User: The target is a bacterial polyketide cyclase: MDAVLTPIAELDAELNQMILEGRALEAFEKFYADSCVMMDQGFEPWEGKELNRQREEDFFSKITDFRAGELKESAVGDDVTFSIWHFDYTHAEWGDVKYDQVAVRHWKDGKIVLERFYKG

The starting antibody Fv, with heavy (HC) and light (LC) chains each numbered sequentially: VH: EVQLVQSGAEVKKPGASVKVSCKASGYTFTVYYIHWVRQAPGQGLEWIGGIVAYIGKKVYRRKFQGRVTMTADTSTSTVYMELSSLRSEDTAVYYCARSGSLYAFDVWGQGTLVTVSS VL: DVQVTQSPSSLSASVGDRVTITCRSSQSLVDTLGDNLLSWYLHKPGKAPQLLIYEASNRASGVPDRFSGSGSGTDFTLTISSLQPEDFATYYCMQSKDLKATFGQGTKVEIK

Here is the predicted structure of the unmutated complex.
Amino acid sequence: MDAVLTPIAELDAELNQMILEGRALEAFEKFYADSCVMMDQGFEPWEGKELNRQREEDFFSKITDFRAGELKESAVGDDVTFSIWHFDYTHAEWGDVKYDQVAVRHWKDGKIVLERFYKG
Amino acid sequence: EVQLVQSGAEVKKPGASVKVSCKASGYTFTVYYIHWVRQAPGQGLEWIGGIVAYIGKKVYRRKFQGRVTMTADTSTSTVYMELSSLRSEDTAVYYCARSGSLYAFDVWGQGTLVTVSS
Amino acid sequence: DVQVTQSPSSLSASVGDRVTITCRSSQSLVDTLGDNLLSWYLHKPGKAPQLLIYEASNRASGVPDRFSGSGSGTDFTLTISSLQPEDFATYYCMQSKDLKATFGQGTKVEIK
């Protein structure tokens, strides 16, 4: 009895669509594994869903003016997906911020276990 | 305690506008959608639209597009729904409700009666 | 838009009865993870609606276990295993698969 798993391309597309709809925290709860690790340049890894939930809530709660969130490109590998985003917003602690970002997501059993961010 | 508290009842004439407020407390206001749902006398629940403050995204039922405007004031944790060009069939109790990680409306305001009469 | 239709529109029952209400969706409500994005609400005149069931089968916090939800895809059922006096109310299903939520027309459960 082998269940047919949804291809990660479809999972990633739904995750990105939810982000575009302003459902980023719902998407985090839905698609990220309890063991998820998030990584960004210059920082030690953030391990576990509870820590990353708090980080995500803190981040979104401090957006004071959102001007753009645009999915520019995406690609799908065997167990990894790539999304290129353009963001333009004001953050209560960082001020006006504008950048392109690549989110690299590693999937296991229909959930993200590792996400790495690269900025240009 | 998570709460949504709405403004008081309104009586309006046809053609006027009404603005109902919904003040949130007890949770991170900007990161969850707040929806508006109404019930006219003898009718069922009808979704009007929703707003999420952190990206300023608004979504409206097509029926209300052009007549409804939703805004958020993050400094007071308050959402507003304004309905213009009122008609008698807009007489209803209007509710705000939060949706979050449950994909359901888990917290509701107490309701605001809007009466539209000539 | 996704439509949801409830049956019956009303019913009469006695305390202790088993009650079933059905909800049918015009489209599958299954998401990419296999969850069914349908919820059930209880609504009494003069009160705010109350969430009973989310994701088709999960009871919301504080909801008695006599309430259960089942179904998948397009067909869903709310069951009250033993009706209590406080359960006489109107019940609504709601789809939330997309951002534009849709309620069923309601099922009024009346005392016989």
């Amino acid at each position: 009895m082998d269940a047919v798993l949804t291809p990660i391309a479809e999972l990633d597309a739904e995750l990105n669509q939810m982000i575009l709809e302003g459902r980023a925290l719902e998407a985090f709860e839905k698609f990220y594994a309890d063991s998820c690790v998030m990584m960004d340049q210059g920082f030690e890894p953030w391990e576990g869903k509870e820590l990353n939930r708090q980080r995500e809530e803190d981040f979104f709660s401090k957006i004071t003016d959102f001007r753009a969130g645009e999915l520019k490109e995406s690609a799908v590998g065997d167990d990894v997906t790539f999304s290129i985003w353009h963001f333009d917003y004001t953050h209560a602690e960082w001020g006006d911020v504008k950048y392109d970002q690549v989110a690299v997501r590693h999937w296991k059993d229909g959930k993200i276990v590792l996400e790495r961010f690269y900025k240009g | 305690e998570v709460q949504l508290v709405q403004s008081g009842a309104e009586v309006k004439k046809p053609g006027a506008s009404v603005k109902v407020s919904c003040k949130a407390s007890g949770y991170t206001f900007t990161v969850y959608y707040i929806h508006w749902v109404r019930q006219a006398p003898g009718q069922g629940l009808e979704w009007i639209g929703g707003i999420v403050a952190y990206i300023g995204k608004k979504v409206y039922r097509r029926k209300f597009q052009g007549r409804v405007t939703m805004t958020a004031d993050t400094s007071t944790s308050t959402v507003y729904m304004e309905l213009s060009s009122l008609r008698s069939e807009d007489t209803a109790v209007y509710y705000c409700a939060r949706s979050g990680s449950l994909y359901a409306f888990d917290v509701w305001g107490q309701g605001t009666l809007v009466t539209v009469s000539s | 838009d996704v439509q949801v239709t409830q049956s019956p529109s009303s019913l009469s029952a006695s305390v202790g009865d088993r009650v079933t209400i059905t909800c049918r969706s015009s489209q599958s409500l299954v998401d990419t993870l296999g969850d069914n994005l349908l919820s059930w609400y209880l609504h009494k005149p003069g009160k705010a609606p109350q969430l009973l069931i989310y994701e088709a089968s999960n009871r919301a916090s504080g909801v008695p276990d006599r309430f259960s939800g089942s179904g998948s895809g397009t067909d869903f059922t709310l069951t009250i295993s033993s009706l209590q006096p406080e359960d006489f109310a109107t019940y609504y299903c709601m789809q939330s698969k997309d951002l534009k939520a849709t309620f069923g027309q309601g099922t009024k459960v009346e005392i016989k």

Reply: Every structure and change in binding described here is a computed prediction, not a measurement.

User: Judge the HC Ile55 to Phe variant: does binding to the target drop?

Reply: Yes, predicted binding drops. In CDR-H2, Ile55 rests against target Gly22 and Phe66. Phe keeps these and reaches target Leu20 and Glu21, but HC Tyr54 loses its hydrogen bond to the target's Ala24 backbone, and HC Lys57 leaves target Glu21. The larger ring probably crowds its neighbours. The starting design remains the parent, on which the next swap is made.

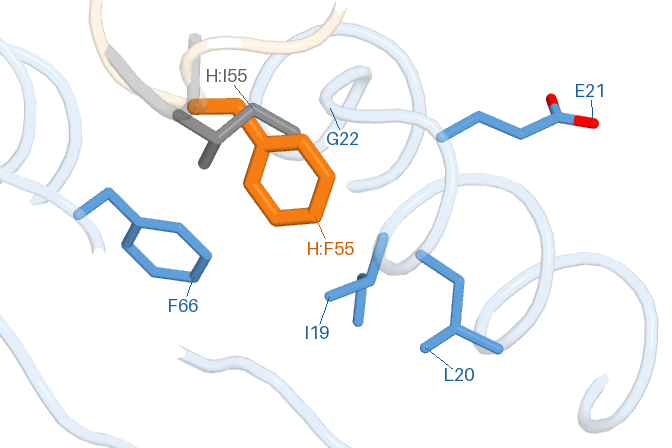
HC Ile55 to Phe, with the old side chain gray, the new one orange, and target Ile19, Leu20, Glu21, Gly22 and Phe66 blue. Throughout, dashed lines are the polar contacts of just the one model drawn; the text follows the consensus of the predictions, so the two can differ.

User: Does LC Leu99 to Ile strengthen binding?

Reply: No, modelled binding stays about the same. This CDR-L3 leucine lies against target Glu21 and Arg23, while Ile touches only Arg23, suggesting that the Glu21 contact is dispensable here. The parent keeps Leu.

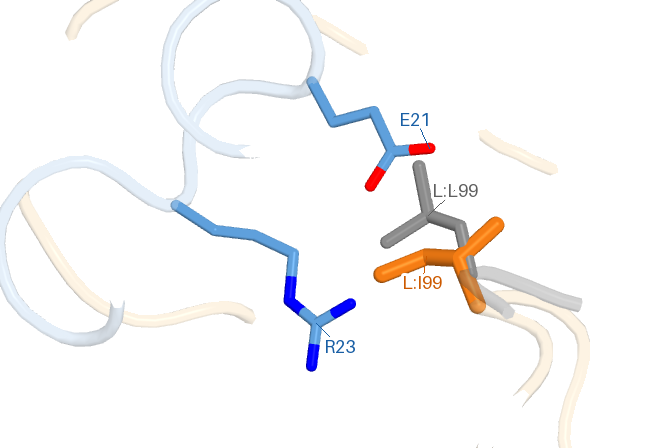
LC Leu99 to Ile, beside target Glu21 and Arg23.

User: Does LC Lys97 to Arg improve binding?

Reply: No, it's predicted to be roughly neutral. Lys97, in CDR-L3, only grazes target Arg23, whereas Arg forms a salt bridge with target Glu14. The cost of stripping water from the charges may cancel their attraction. Lys stays.

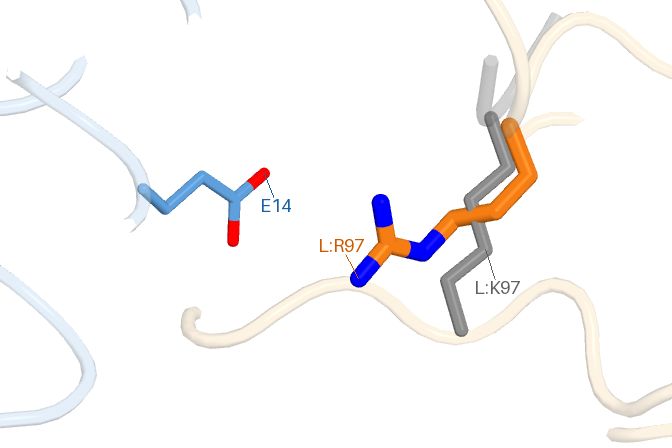
LC Lys97 to Arg, with target Glu14.

User: Is the HC Ser99 to Arg variant a weaker or stronger partner for the target?

Reply: Stronger, by the prediction. The short CDR-H3 serine hardly reaches target Glu26. Arg makes a salt bridge with it, despite approaching the like charge of target Arg23. Meanwhile HC Tyr103 shifts from target Lys30 to Glu26, HC Val31 loses target Leu25, and LC Asp31 no longer sits close to acidic target Glu14. Reaching Glu26 with a polar group plausibly drives the gain. This variant becomes the parent.

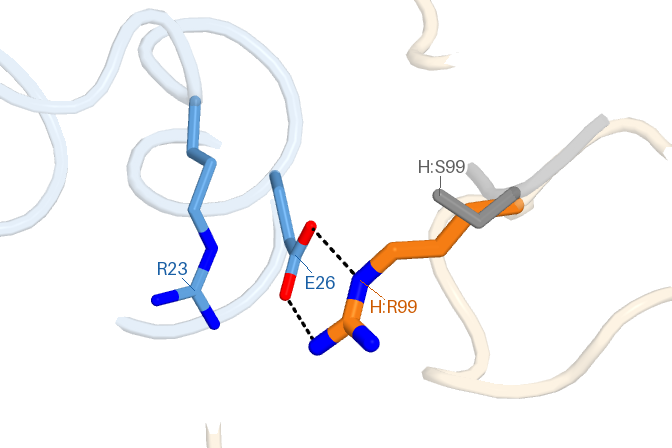
HC Ser99 to Arg, near target Arg23 and Glu26.

User: Judge HC Tyr33 to Asn: does binding drop?

Reply: Yes, computed binding drops sharply. Tyr33, in CDR-H1, hydrogen-bonds to the backbone of target Glu21 and leans on target Arg23. With Asn, the complex cannot be modelled reliably, so its contacts are unknown. Presumably a small amide supplies neither the reach nor the broad face of tyrosine. The swap is dropped.

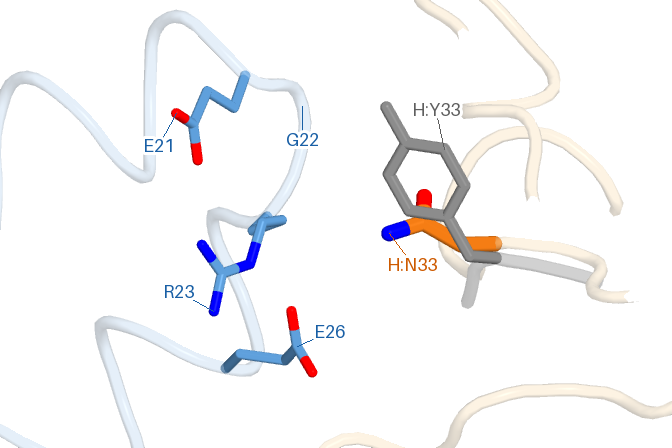
HC Tyr33 to Asn, with target Glu21, Gly22, Arg23 and Glu26.

User: Does LC Leu99 to His strengthen the antibody's hold?

Reply: No, binding is expected to weaken. His keeps leucine's contact with target Glu21 but gives up target Arg23. Since Ile did the reverse without penalty, aliphatic packing against Arg23 seems to be what matters. Leu is retained.

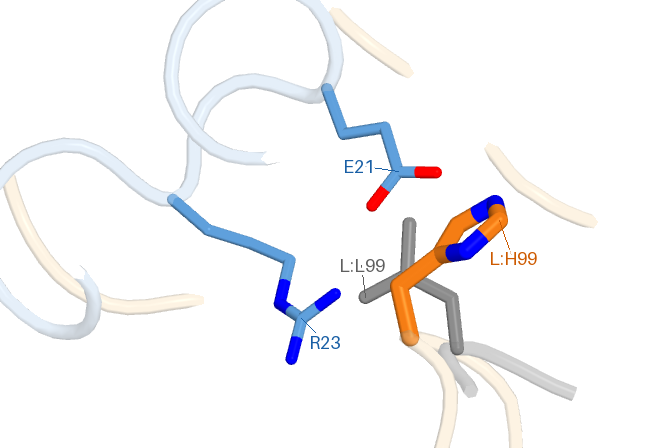
LC Leu99 to His, next to target Glu21 and Arg23.

User: Does HC Val52 to Gln improve binding?

Reply: No, it makes predicted binding much worse. Val52, in CDR-H2, sits against target Gly22. Gln stays there and adds a hydrogen bond to that backbone. However, HC Tyr54 loses its Gly22 packing and its bond to the target's Ala24 backbone, and HC Lys57 parts from target Glu21. New contacts elsewhere, with target Leu25, Phe60 and Ile63, do not compensate. As with HC Phe55, extra bulk appears to upset a close fit. The parent is unchanged.

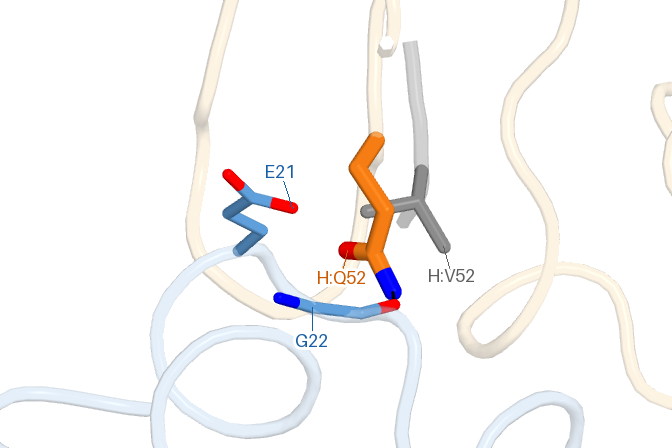
HC Val52 to Gln, beside target Glu21 and Gly22.

User: Is the HC Arg99 to Trp variant a weaker or stronger partner?

Reply: Apparently neither, as modelled. A hydrogen bond replaces the salt bridge to target Glu26, the like-charge pairing with target Arg23 disappears, and HC Val31 regains target Leu25. This suggests the position needs a long hydrogen-bond donor, not necessarily a charged one. Arg carries forward.

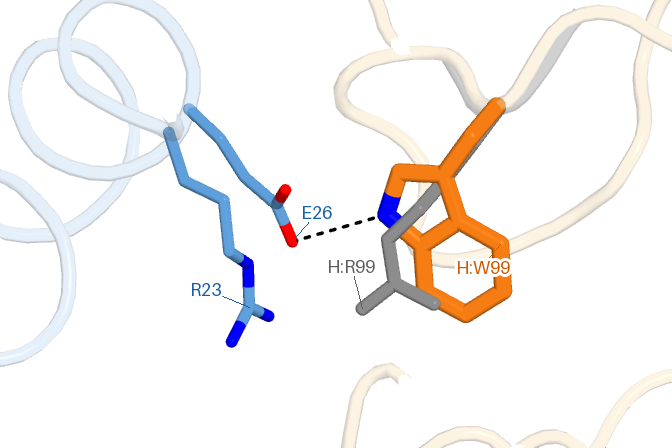
HC Arg99 to Trp, with target Arg23 and Glu26.

User: Judge the HC Thr28 to Glu trial: does binding drop?

Reply: No, it holds steady in the prediction. Thr28, in CDR-H1, touches target Ser61. Glu also reaches target Glu57, while HC Val31 picks up target Leu25 and Ser61. The added contact brings no clear benefit, perhaps because it puts acid beside acid. Thr stays.

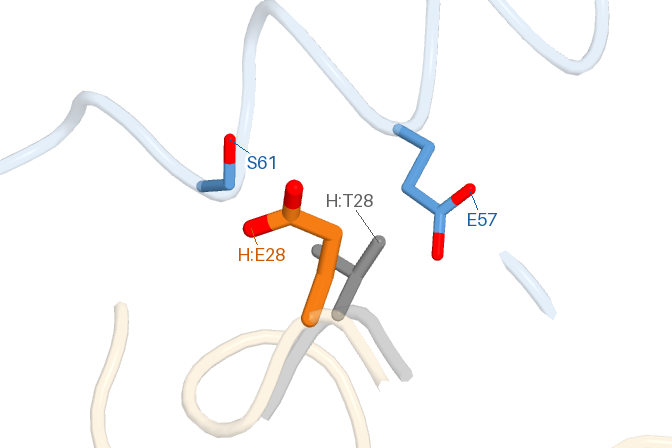
HC Thr28 to Glu, near target Glu57 and Ser61.

User: Does HC Tyr103 to Gly strengthen binding?

Reply: Yes, it strengthens computed binding. The CDR-H3 tyrosine presses against target Glu26, which Gly scarcely touches. Elsewhere, HC Val31 meets target Leu25, HC Tyr32 hydrogen-bonds to target Glu57, and HC Tyr33 settles against target Gly22, although LC Asp31 loses its packing with target Lys30. Removing the ring, or making the loop more flexible, may let CDR-H1 sit closer. This is the new parent.

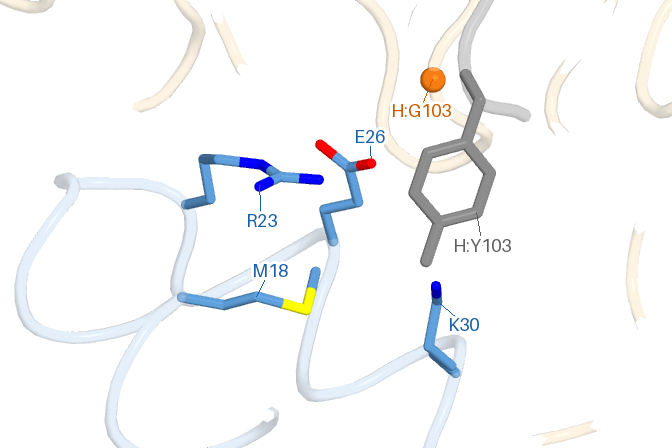
HC Tyr103 to Gly, among target Met18, Arg23, Glu26 and Lys30.

User: Does LC Leu33 to Ile improve binding?

Reply: No, the predicted effect is roughly neutral. In the parent, this CDR-L1 leucine nestles against target Leu11, Lys30 and Phe31. Ile loses only Leu11, so the patch seems to accept either hydrophobic shape. Leu remains.

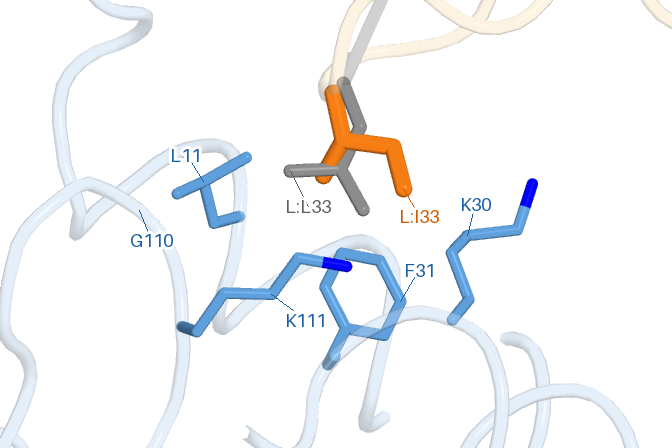
LC Leu33 to Ile, with target Leu11, Lys30, Phe31, Gly110 and Lys111.

User: Does HC Ser101 to Lys make a weaker or stronger partner?

Reply: Neither, it appears from the prediction. Ser101, in CDR-H3, contacts target Glu29. Lys keeps that contact and adds a salt bridge to it, but also brings its positive charge near target Arg53. Attraction and repulsion may offset each other. The swap is not kept.

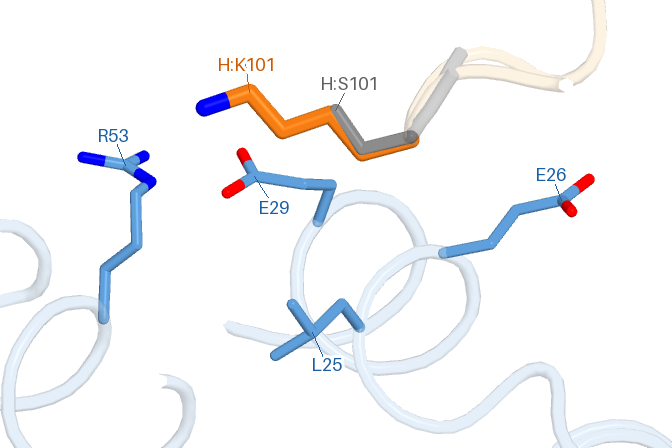
HC Ser101 to Lys, near target Leu25, Glu26, Glu29 and Arg53.

User: Judge LC Asp31 to Gly: does binding fall?

Reply: No, modelled binding holds steady. Asp31, in CDR-L1, forms a salt bridge with target Lys30 but, in this parent, lies near the like charge of target Glu14. Gly removes both interactions and merely brushes Lys30. LC Asp35 takes over the bridge, while LC Thr32 loses its backbone hydrogen bond to Glu14. Gains and losses seem to balance, and the parent keeps Asp.

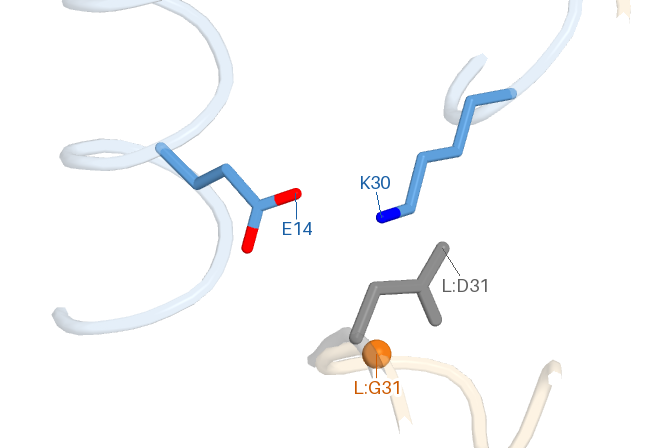
LC Asp31 to Gly, beside target Glu14 and Lys30.

User: Does HC Ser101 to Leu strengthen binding to the target?

Reply: Yes, binding is predicted to strengthen. Where Ser meets only target Glu29, Leu spreads across target Leu25, Glu26 and Glu29. HC Thr28 gains a hydrogen bond to target Glu57, as HC Tyr32 loses its own and leaves Leu25. Leucine probably helps by covering Leu25 and the carbon stems of the glutamates, without the charge that Lys brought near target Arg53. The swap is kept.

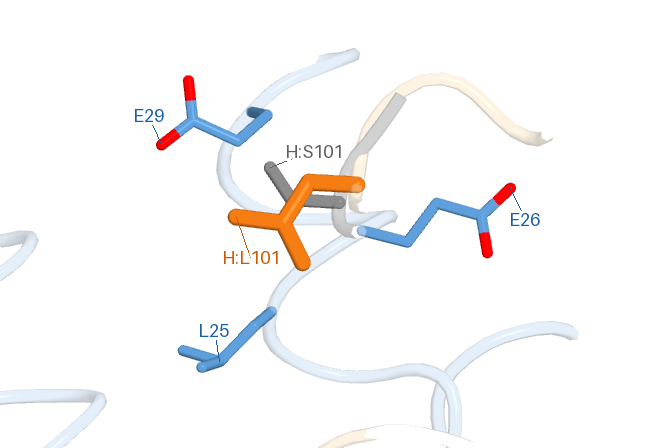
HC Ser101 to Leu, with target Leu25, Glu26 and Glu29.

User: Which design is best overall?

Reply: The one combining HC Ser99 to Arg, Ser101 to Leu and Tyr103 to Gly, all in CDR-H3. It is predicted to bind far better than the start, and its interface is modelled with confidence.

Its sequence is: VH: EVQLVQSGAEVKKPGASVKVSCKASGYTFTVYYIHWVRQAPGQGLEWIGGIVAYIGKKVYRRKFQGRVTMTADTSTSTVYMELSSLRSEDTAVYYCARRGLLGAFDVWGQGTLVTVSS VL: DVQVTQSPSSLSASVGDRVTITCRSSQSLVDTLGDNLLSWYLHKPGKAPQLLIYEASNRASGVPDRFSGSGSGTDFTLTISSLQPEDFATYYCMQSKDLKATFGQGTKVEIK

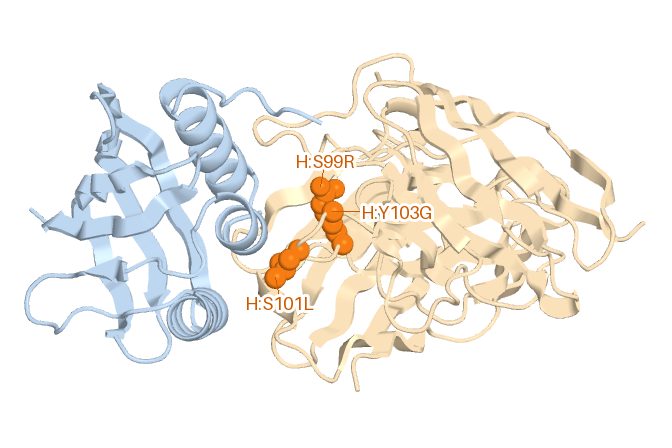
The whole final complex, with the target pale blue, the binder pale orange and the side chains that differ from the start as orange spheres.

User: What does this target want from a binder?

Reply: The predictions favor a close fit around target Glu21 to Ala24, where HC Tyr33 and Tyr54 hydrogen-bond to the backbone. They favor compact hydrophobic side chains at HC 52 and 55, and an aliphatic one at LC 99 against target Arg23. In CDR-H3, they prefer a long donor at HC 99 for target Glu26, leucine at HC 101 over target Leu25, and glycine rather than tyrosine at HC 103. LC Thr32 and Leu33 extend the interface to target Glu14 and Phe31, with Ile also accepted at LC 33.

They argue against replacing HC Tyr33 with a small polar residue, adding bulk at HC 52 or 55, or giving up the Arg23 contact at LC 99. Nor do they reward every new salt bridge or hydrogen bond, so weigh each against nearby charges and the contacts it displaces.